The target was a cupin type-2 domain-containing protein from bacteria, and the binder was a nanobody, a small single-domain antibody fragment. Every structure and every verdict on binding below was computed; nothing was measured at the bench.

Target sequence: MEIEELKNSIFDIGEKNDAYAQYFIGQSYLKALSTKQILIFNVTFEPGCRNNWHIHKANKGGGQILICVAGKGWYQEWGKEAQLLQPGDVVNIPADVKHWHGATKDSWFSHLAIDVPGENKSTEWCEPVVEDYEKL
Starting nanobody sequence: QVQLQESGGGLVQAGGSLRLSCAASGIKSSFTVMAWYRQTPGKQRERIAIITYGGSTAYVDSVKGRFTISRDDAKNTMYLQMNSLIPEDTAVYYCNLIEIIDGPFLHFWGRGTQVTVSS

The predicted pose of the binder on its target:
Amino acid sequence: MEIEELKNSIFDIGEKNDAYAQYFIGQSYLKALSTKQILIFNVTFEPGCRNNWHIHKANKGGGQILICVAGKGWYQEWGKEAQLLQPGDVVNIPADVKHWHGATKDSWFSHLAIDVPGENKSTEWCEPVVEDYEKL
Amino acid sequence: QVQLQESGGGLVQAGGSLRLSCAASGIKSSFTVMAWYRQTPGKQRERIAIITYGGSTAYVDSVKGRFTISRDDAKNTMYLQMNSLIPEDTAVYYCNLIEIIDGPFLHFWGRGTQVTVSS
């Protein structure tokens, strides 16, 4: 998906978010959609952009929900094959599972990120996704 | 890493006022959401006020009109102005900060400050 097609989607891509660039390869964008009852953000990745392997830790509940809204992306849990993501796909990311997600090599990718309630939530950042991404 | 320190708690008579402060350090992103929670013994923490990086606020009904959340991004400090206090406001008050990153929501907590409202 090209940038012009992405800009015609129903969700604003927002602004560049470089604050944690050390845990990403490539450029991403962030726009708040809801911050009242539950946090929902639109997250946009340039082609080739993805986060490091990471874990959403929690004592109860936690994790994250992704709702794919534009373009093509990948989601992979440690030890499993990568899953191609397309508009309409929903990913329920469990707490305490090592995973990553991002855009395909040739497409922009946007998804909603939904903060799942939980106790003692934190994020453990792991290694960059290099060889596992190159295989895709 | 983000660190949060609350201050301004203490003992106050019913009908009085307090202002809580939460000083933050180590913030790397402008995309933050800050909130005040409170907790009484034996109960779950309750989020009572929230403020976004864009300045939007929301309150639970029990404090609406009496409490005002604000933030000063130049000082990395959030405030809770508490007016018309009642004994039911007695609780430990916690500062919460969430950094929104592409993918995860990073939650950070302060240690809490006690507010006691006497009749």

Residues in both chains were numbered straight along the sequence shown. The target's site was a patch of strands edged by loops. L30, L39, F41, F45, A113 and I114 gave it a greasy floor, with H54, H56, H101 and W125 to one side. The surrounding loops brought charge, from E15, K16, K36, E119 and K121, and polar groups such as N17 and N51. The starting nanobody had no settled predicted pose on this patch, so its own contacts could not be read. It served as the first baseline.

Trial 1 was D102→N, in the binder's third CDR loop. Once D102→N was introduced, the binder became a far tighter one by prediction. There was no reliable earlier pose to compare. The new N102 sat against the target's F24, S28 and F45, and its backbone hydrogen-bonded to N51. Those neighbors carry no charge, so losing the aspartate's negative charge probably helped. D102→N became the baseline.

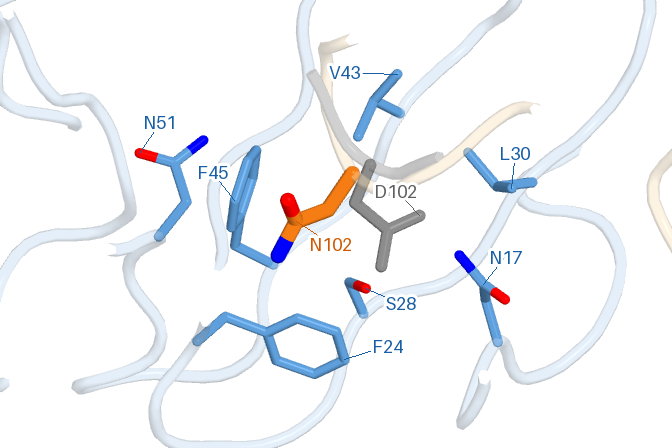
Close-up of D102→N, with the old side chain in gray, the new one in orange and target residues including F24, S28, F45 and N51 in blue. Dashes in these pictures mark polar contacts in a single prediction; the text follows the consensus of the predictions, so the two can differ.

Trial 2 was F105→Y, further along the same loop. Now, when it came to F105→Y, binding to the target was predicted to get far worse. F105 had rested on the target's L39, F41, A113, I114 and D115. Y105 kept L39, F41 and D115 and gained hydrogen bonds, from its side chain to the backbone of L39, F41 and A113 and from its own backbone to T123. It lost its packing against A113 and I114. The likely cost was a polar hydroxyl placed in a mostly greasy pocket. The baseline stayed.

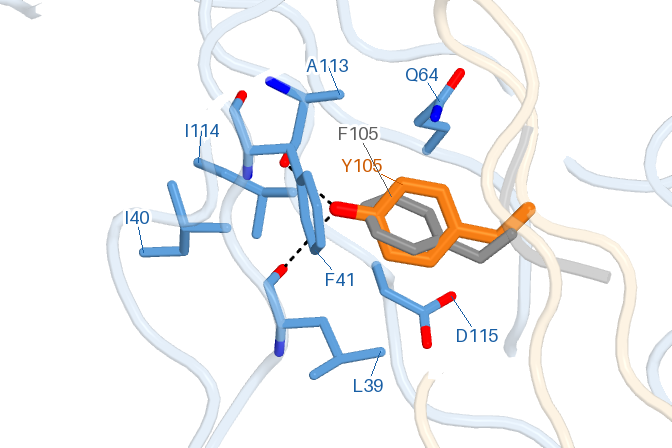
Close-up of F105→Y among the target's L39, F41, A113, I114 and D115.

Trial 3 was F105→V, at the same position. The thing to know about F105→V was that it was predicted to weaken the interaction with the target by a large margin. The phenylalanine's contacts were those of trial 2, but with valine the model no longer gave a pose worth reading. Valine is much smaller, so it probably left the pocket underfilled. The baseline stayed.

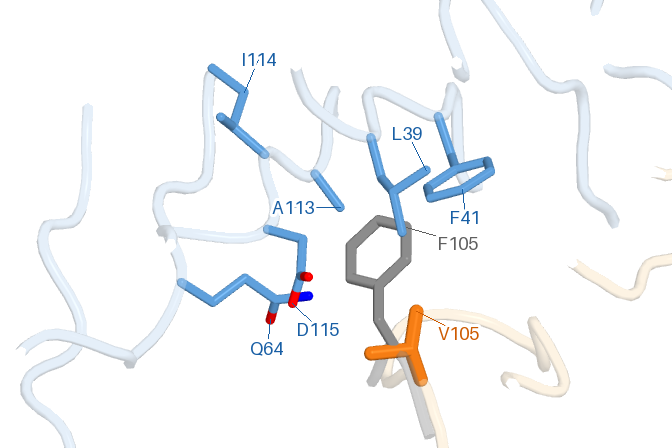
Close-up of F105→V, with the target's L39, F41, A113, I114 and D115.

Trial 4 was F31→A + V33→I + P104→D, two changes in the first CDR loop and one in the third. Once the three were introduced, the binder became a far weaker one by prediction. F31 had covered the target's E15, N17 and L30, while A31 only grazed L30. I33 kept V33's contact with L39 and added F41. D104 held P104's places against H54, H56 and W125 and hydrogen-bonded to N51, H54 and H56. The stripped-down side chain at 31 was a plausible cause, but the trial could not separate the three. The baseline stayed.

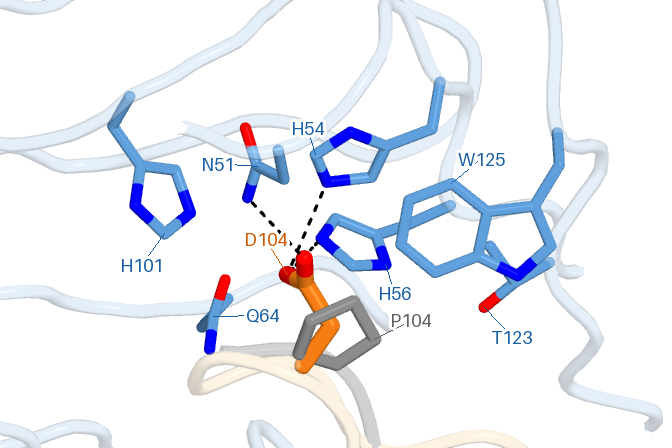
Close-up of P104→D, with the target's N51, H54, H56 and W125.

Trial 5 was L106→I, late in the third loop. Now, when it came to L106→I, binding to the target was predicted to stay about where it was. L106 had touched the target's Y20 and T123; I106 kept T123 and exchanged Y20 for W125. The two side chains are equally greasy and the same size, which fits so small an effect. The baseline stayed.

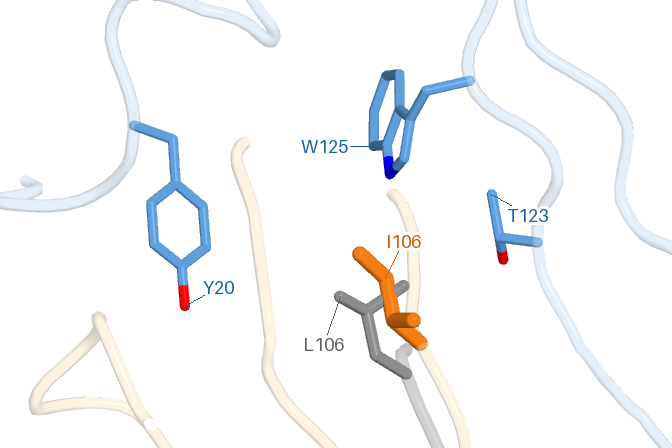
Close-up of L106→I beside the target's Y20, T123 and W125.

Trial 6 was P104→V, by itself. The thing to know about P104→V was that it was predicted to strengthen the interaction with the target. P104 had leaned on H54, H56 and W125; V104 kept H54 and W125 and took up N51 in place of H56. Nearby, the binder's I101 reached A19 and Y23, while E99 let go of Y20. These exchanges did not clearly explain the gain. P104→V joined the baseline.

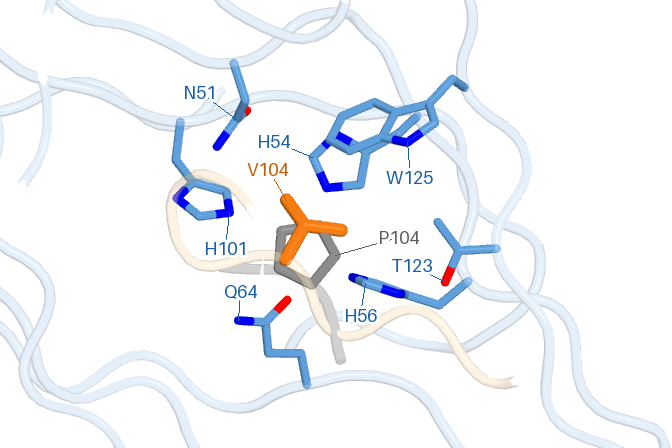
Close-up of P104→V, with the target's N51, H54, H56 and W125.

Trial 7 was F31→Y + I101→T + V104→Y. Once these were introduced, the binder became a far weaker one by prediction. Y31 kept L30 and met F41 but lost E15, K16 and N17. I101 had nestled among A19, Y23, F24 and W125, whereas T101 touched only Y20. Y104 kept all of V104's packing and added side-chain hydrogen bonds to the backbone of Y23 and N52. The smaller, more polar threonine may have given up greasy contact, though the blame could not be assigned. The baseline stayed.

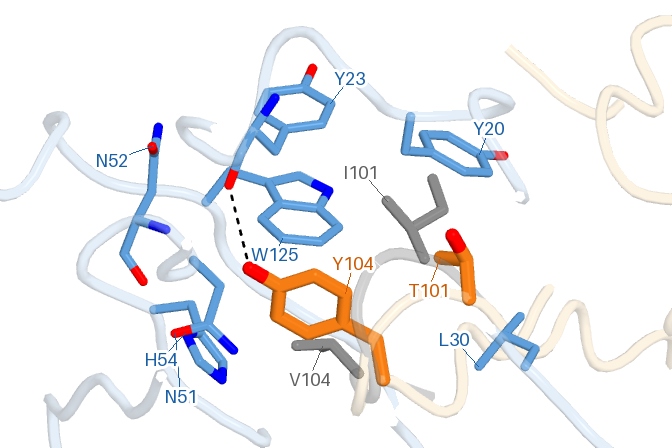
Close-up of V104→Y and I101→T, with the target's Y20, Y23, N51, N52, H54 and W125.

Trial 8 was F31→L, alone. Now, when it came to F31→L, binding to the target was predicted to get worse. F31 had spread over E15, K16, N17 and L30; L31 held only E15 and L30. The binder's I101 also lost Y23 and W125. Leucine has no flat aromatic ring, and that probably cost it cover over the loop. The baseline stayed.

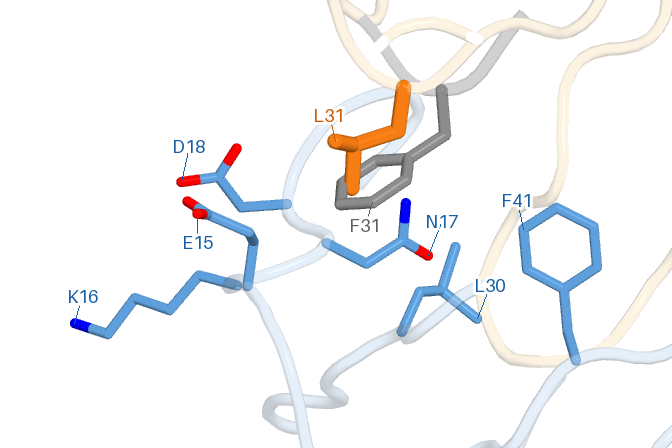
Close-up of F31→L, with the target's E15, K16, N17 and L30.

Trial 9 was A58→F + L106→T, the first in the second CDR loop. The thing to know about A58→F + L106→T was that the pair was predicted to strengthen the interaction with the target. A58 had made no steady contact, while F58 lay against K36. T106 kept T123 but dropped W125. The larger side chain at 58 offered new surface, a likely help, yet the pair was never split. Both changes joined the baseline.

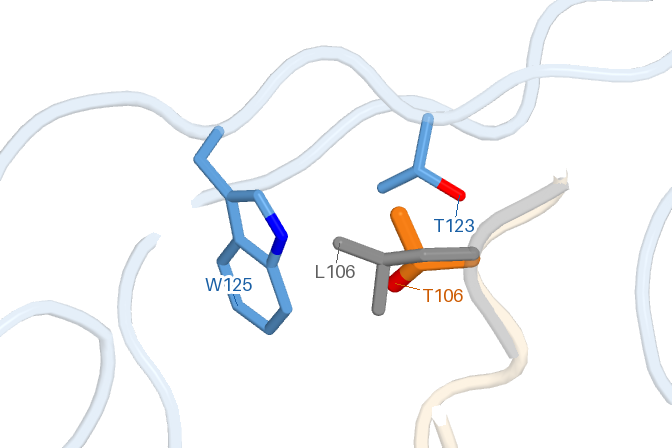
Close-up of L106→T, with the target's T123 and W125.

Trial 10 was S30→E + F58→Y + N102→E. Once these were introduced, the binder became a far weaker one by prediction. S30 had hydrogen-bonded to D18 through both backbone and side chain; E30 made no steady contact. Y58 still lay on K36. E102 stayed near F24, F45 and N51, but lost N102's side-chain bond to S28 and its backbone bond to N51. A negative charge facing D18 would be expected to repel, though any of the three could have contributed. The baseline stayed.

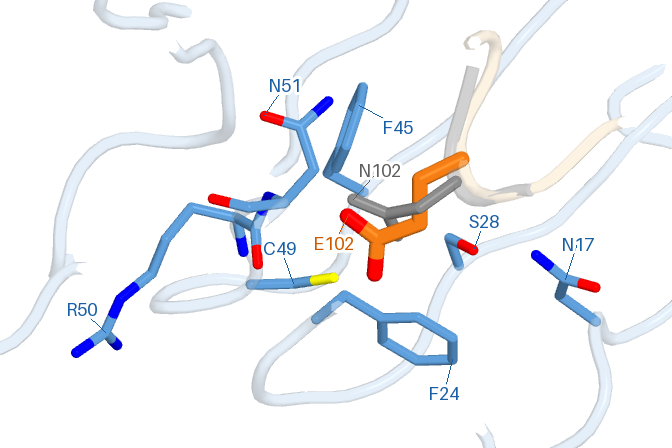
Close-up of N102→E, with the target's F24, S28, F45 and N51.

Trial 11 was S30→V + V104→F + F105→P. Now, when it came to this trio, binding to the target was predicted to get far worse. The baseline had S30 bonded to D18, V104 against N51, H54 and W125, and F105 deep in contact with L39, F41, Q64, A113, I114 and D115, with backbone bonds to Q64 and T123. No dependable pose remained for the variant. Proline is smaller than phenylalanine and may have filled the pocket poorly, but the three were not separated. The baseline stayed.

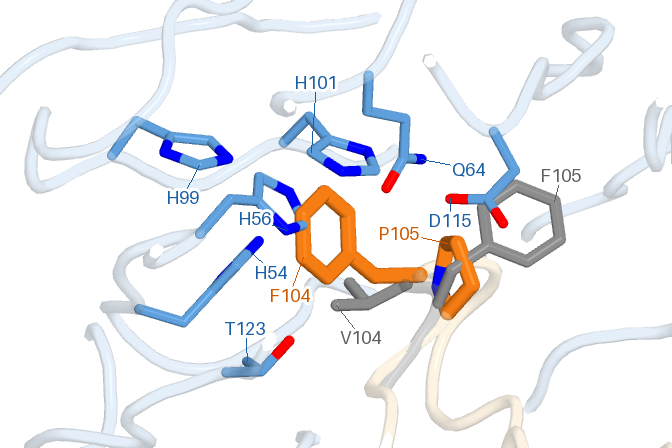
Close-up of F105→P and V104→F, the variant laid onto the earlier design's pose, near the target's H54, Q64, D115 and T123.

Trial 12 was S30→D + G103→L. The thing to know about S30→D + G103→L was that the pair was predicted to weaken the interaction with the target by a large margin. S30's bonds to D18 and G103's backbone bond to Q64 could no longer be traced, because the pose was lost. Aspartate would put like charge near D18, and leucine adds bulk where glycine had none; either might be responsible. The baseline stayed.

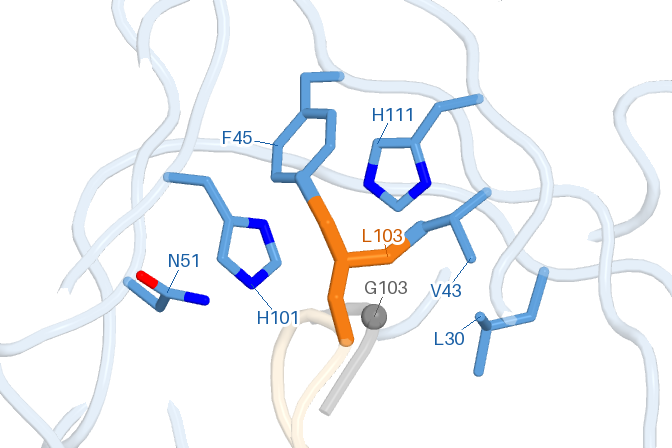
Close-up of G103→L, with the target's L30, F45, N51, H101 and H111.

Trial 13 was F58→T + F105→W. Once the two were introduced, the binder became a far weaker one by prediction. T58 still touched K36. W105 kept every contact of F105 and added a side-chain bond to the backbone of A113. Elsewhere, S30 lost its bonds to D18. Tryptophan's extra bulk may have strained the pocket, but the local contacts did not show it. The baseline stayed.

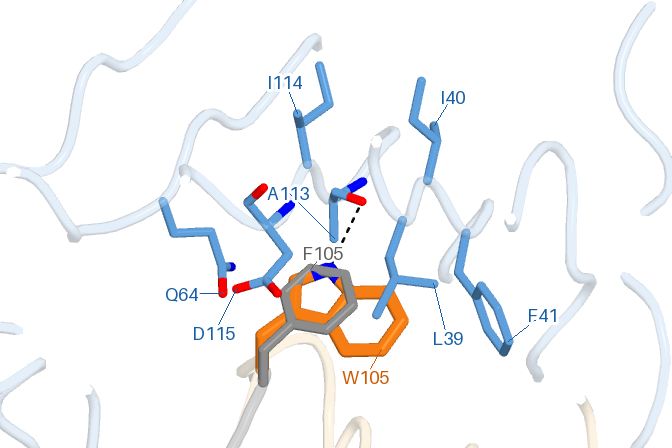
Close-up of F105→W, with the target's L39, F41, Q64, A113, I114 and D115.

Trial 14 was T106→N. Now, when it came to T106→N, binding to the target was predicted to stay about where it was. T106 had touched T123; N106 kept that and added packing and a hydrogen bond to W125. The extra contacts brought no predicted gain, and the structure did not say why. The baseline stayed.

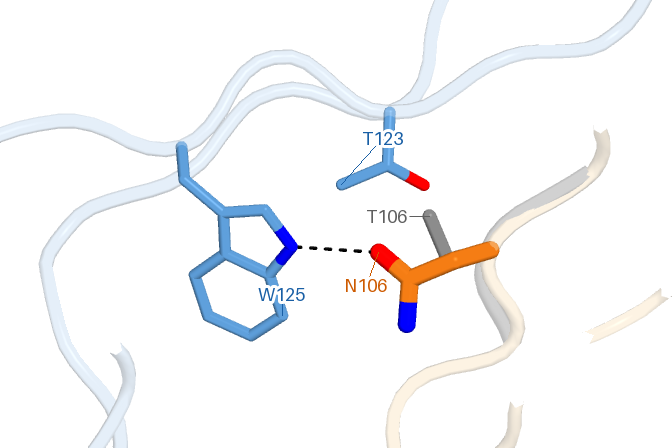
Close-up of T106→N beside the target's T123 and W125.

Trial 15 was F105→L. The thing to know about F105→L was that it was predicted to leave the interaction with the target about as it was. L105 kept L39, F41, D115 and the backbone bond to T123, but lost Q64, A113 and I114. Elsewhere, the binder's I50 gained L39. Leucine is still large and greasy, which may be why it was tolerated. The baseline stayed.

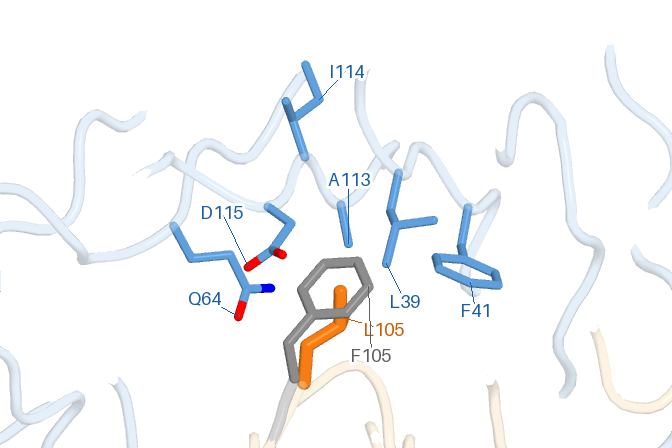
Close-up of F105→L, with the target's L39, F41, Q64, A113, I114 and D115.

Trial 16 was N102→Q + H107→W. Once the two were introduced, the binder became a far weaker one by prediction. Q102 stayed against F24, F45 and N51, but lost the side-chain bond to S28 and the backbone bond to N51. H107 had hydrogen-bonded to D115 and rested on K121; W107 kept only K121. Glutamine's added length may have suited the tight spot poorly, though the tryptophan could equally matter. The baseline stayed.

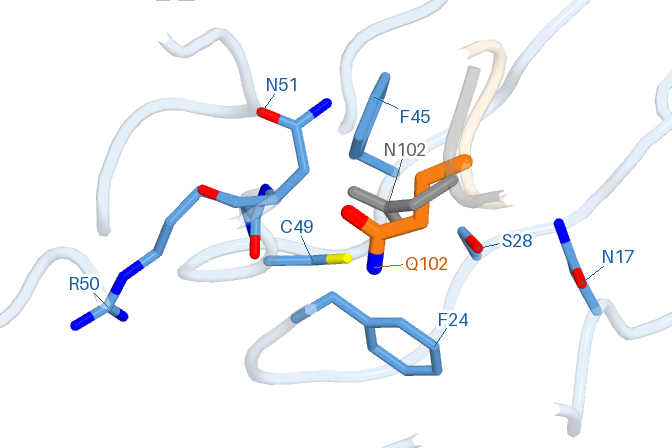
Close-up of N102→Q, with the target's F24, S28, F45 and N51.

Trial 17 was S30→R + V33→I + T52→S. Now, when it came to this trio, binding to the target was predicted to get better. R30 gave up S30's bonds to D18 and formed a salt bridge with E15, a pairing of opposite charges. I33 kept L39 and added T35 and F41, and S52 held on to T35 as T52 had. The new charge pair and the larger greasy side chain both plausibly helped, but neither was tested alone. All three joined the baseline.

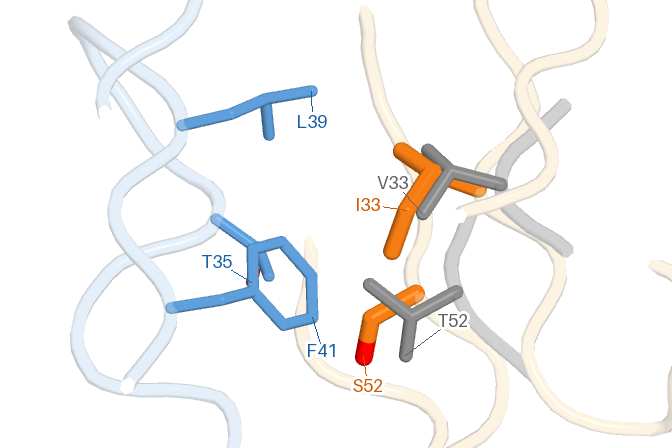
Close-up of V33→I and T52→S, with the target's T35, L39 and F41.

Trial 18 was K28→I + N102→P + V104→S. The thing to know about this trio was that it was predicted to weaken the interaction with the target by a large margin. I28 lost K28's contact with Y20. P102 kept its backbone bond to N51 but lost the side-chain bonds to S28 and N51. S104 held only W125, without N51 or H54. Proline cannot replace asparagine's polar side chain, a likely part of the loss, though the changes came together. The baseline stayed.

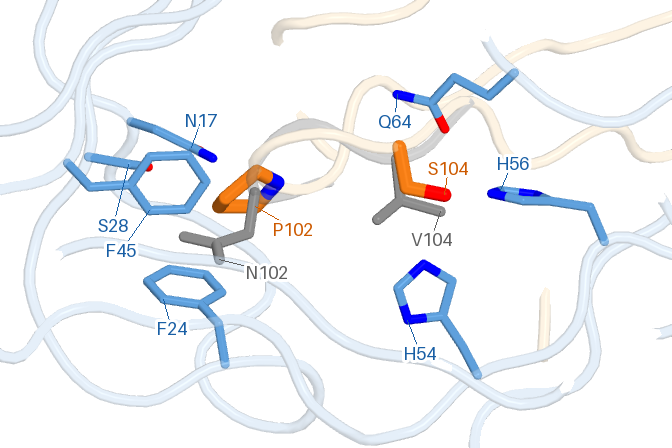
Close-up of N102→P and V104→S, with the target's F24, S28, F45 and H54.

The best design overall was therefore the one from trial 17, predicted to bind far more tightly than the start. It carried S30→R, V33→I, T52→S, A58→F, D102→N, P104→V and L106→T.

Final nanobody sequence: QVQLQESGGGLVQAGGSLRLSCAASGIKSRFTIMAWYRQTPGKQRERIAIISYGGSTFYVDSVKGRFTISRDDAKNTMYLQMNSLIPEDTAVYYCNLIEIINGVFTHFWGRGTQVTVSS

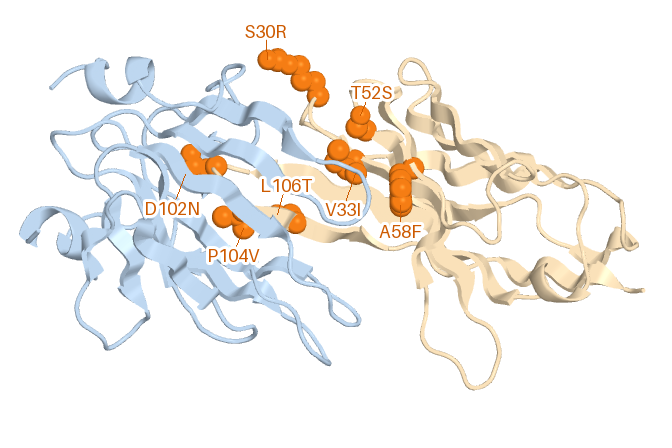
The whole final complex, target in pale blue and binder in pale orange, with side chains that differ from the start shown as orange spheres.

What this target wants, as far as the predictions go, is a third CDR loop that carries most of the interface. At 102 they favored asparagine, neutral and compact, beside F24, S28, F45 and N51; glutamate, glutamine and proline all appeared in much weaker variants, though always with other changes. At 105 they favored a large, greasy side chain over L39 and F41: phenylalanine or leucine, not tyrosine or valine, with tryptophan and proline doubtful. Valine was preferred to proline at 104. Position 106 was forgiving. Keeping glycine at 103 and isoleucine at 101 looked prudent, but their replacements were never tried alone.

In the first loop, phenylalanine at 31 was favored over leucine, for its cover over E15, N17 and L30. Arginine at 30, facing E15, and isoleucine at 33, over L39 and F41, belonged to a successful set, while acids at 30, near D18, appeared only in failing ones. Phenylalanine at 58, against K36, also came in with a partner. The predictions advise against negative charge at 102 and shrinking the side chain at 105 as far as valine, and they warn that added hydrogen bonds do not by themselves make a better binder.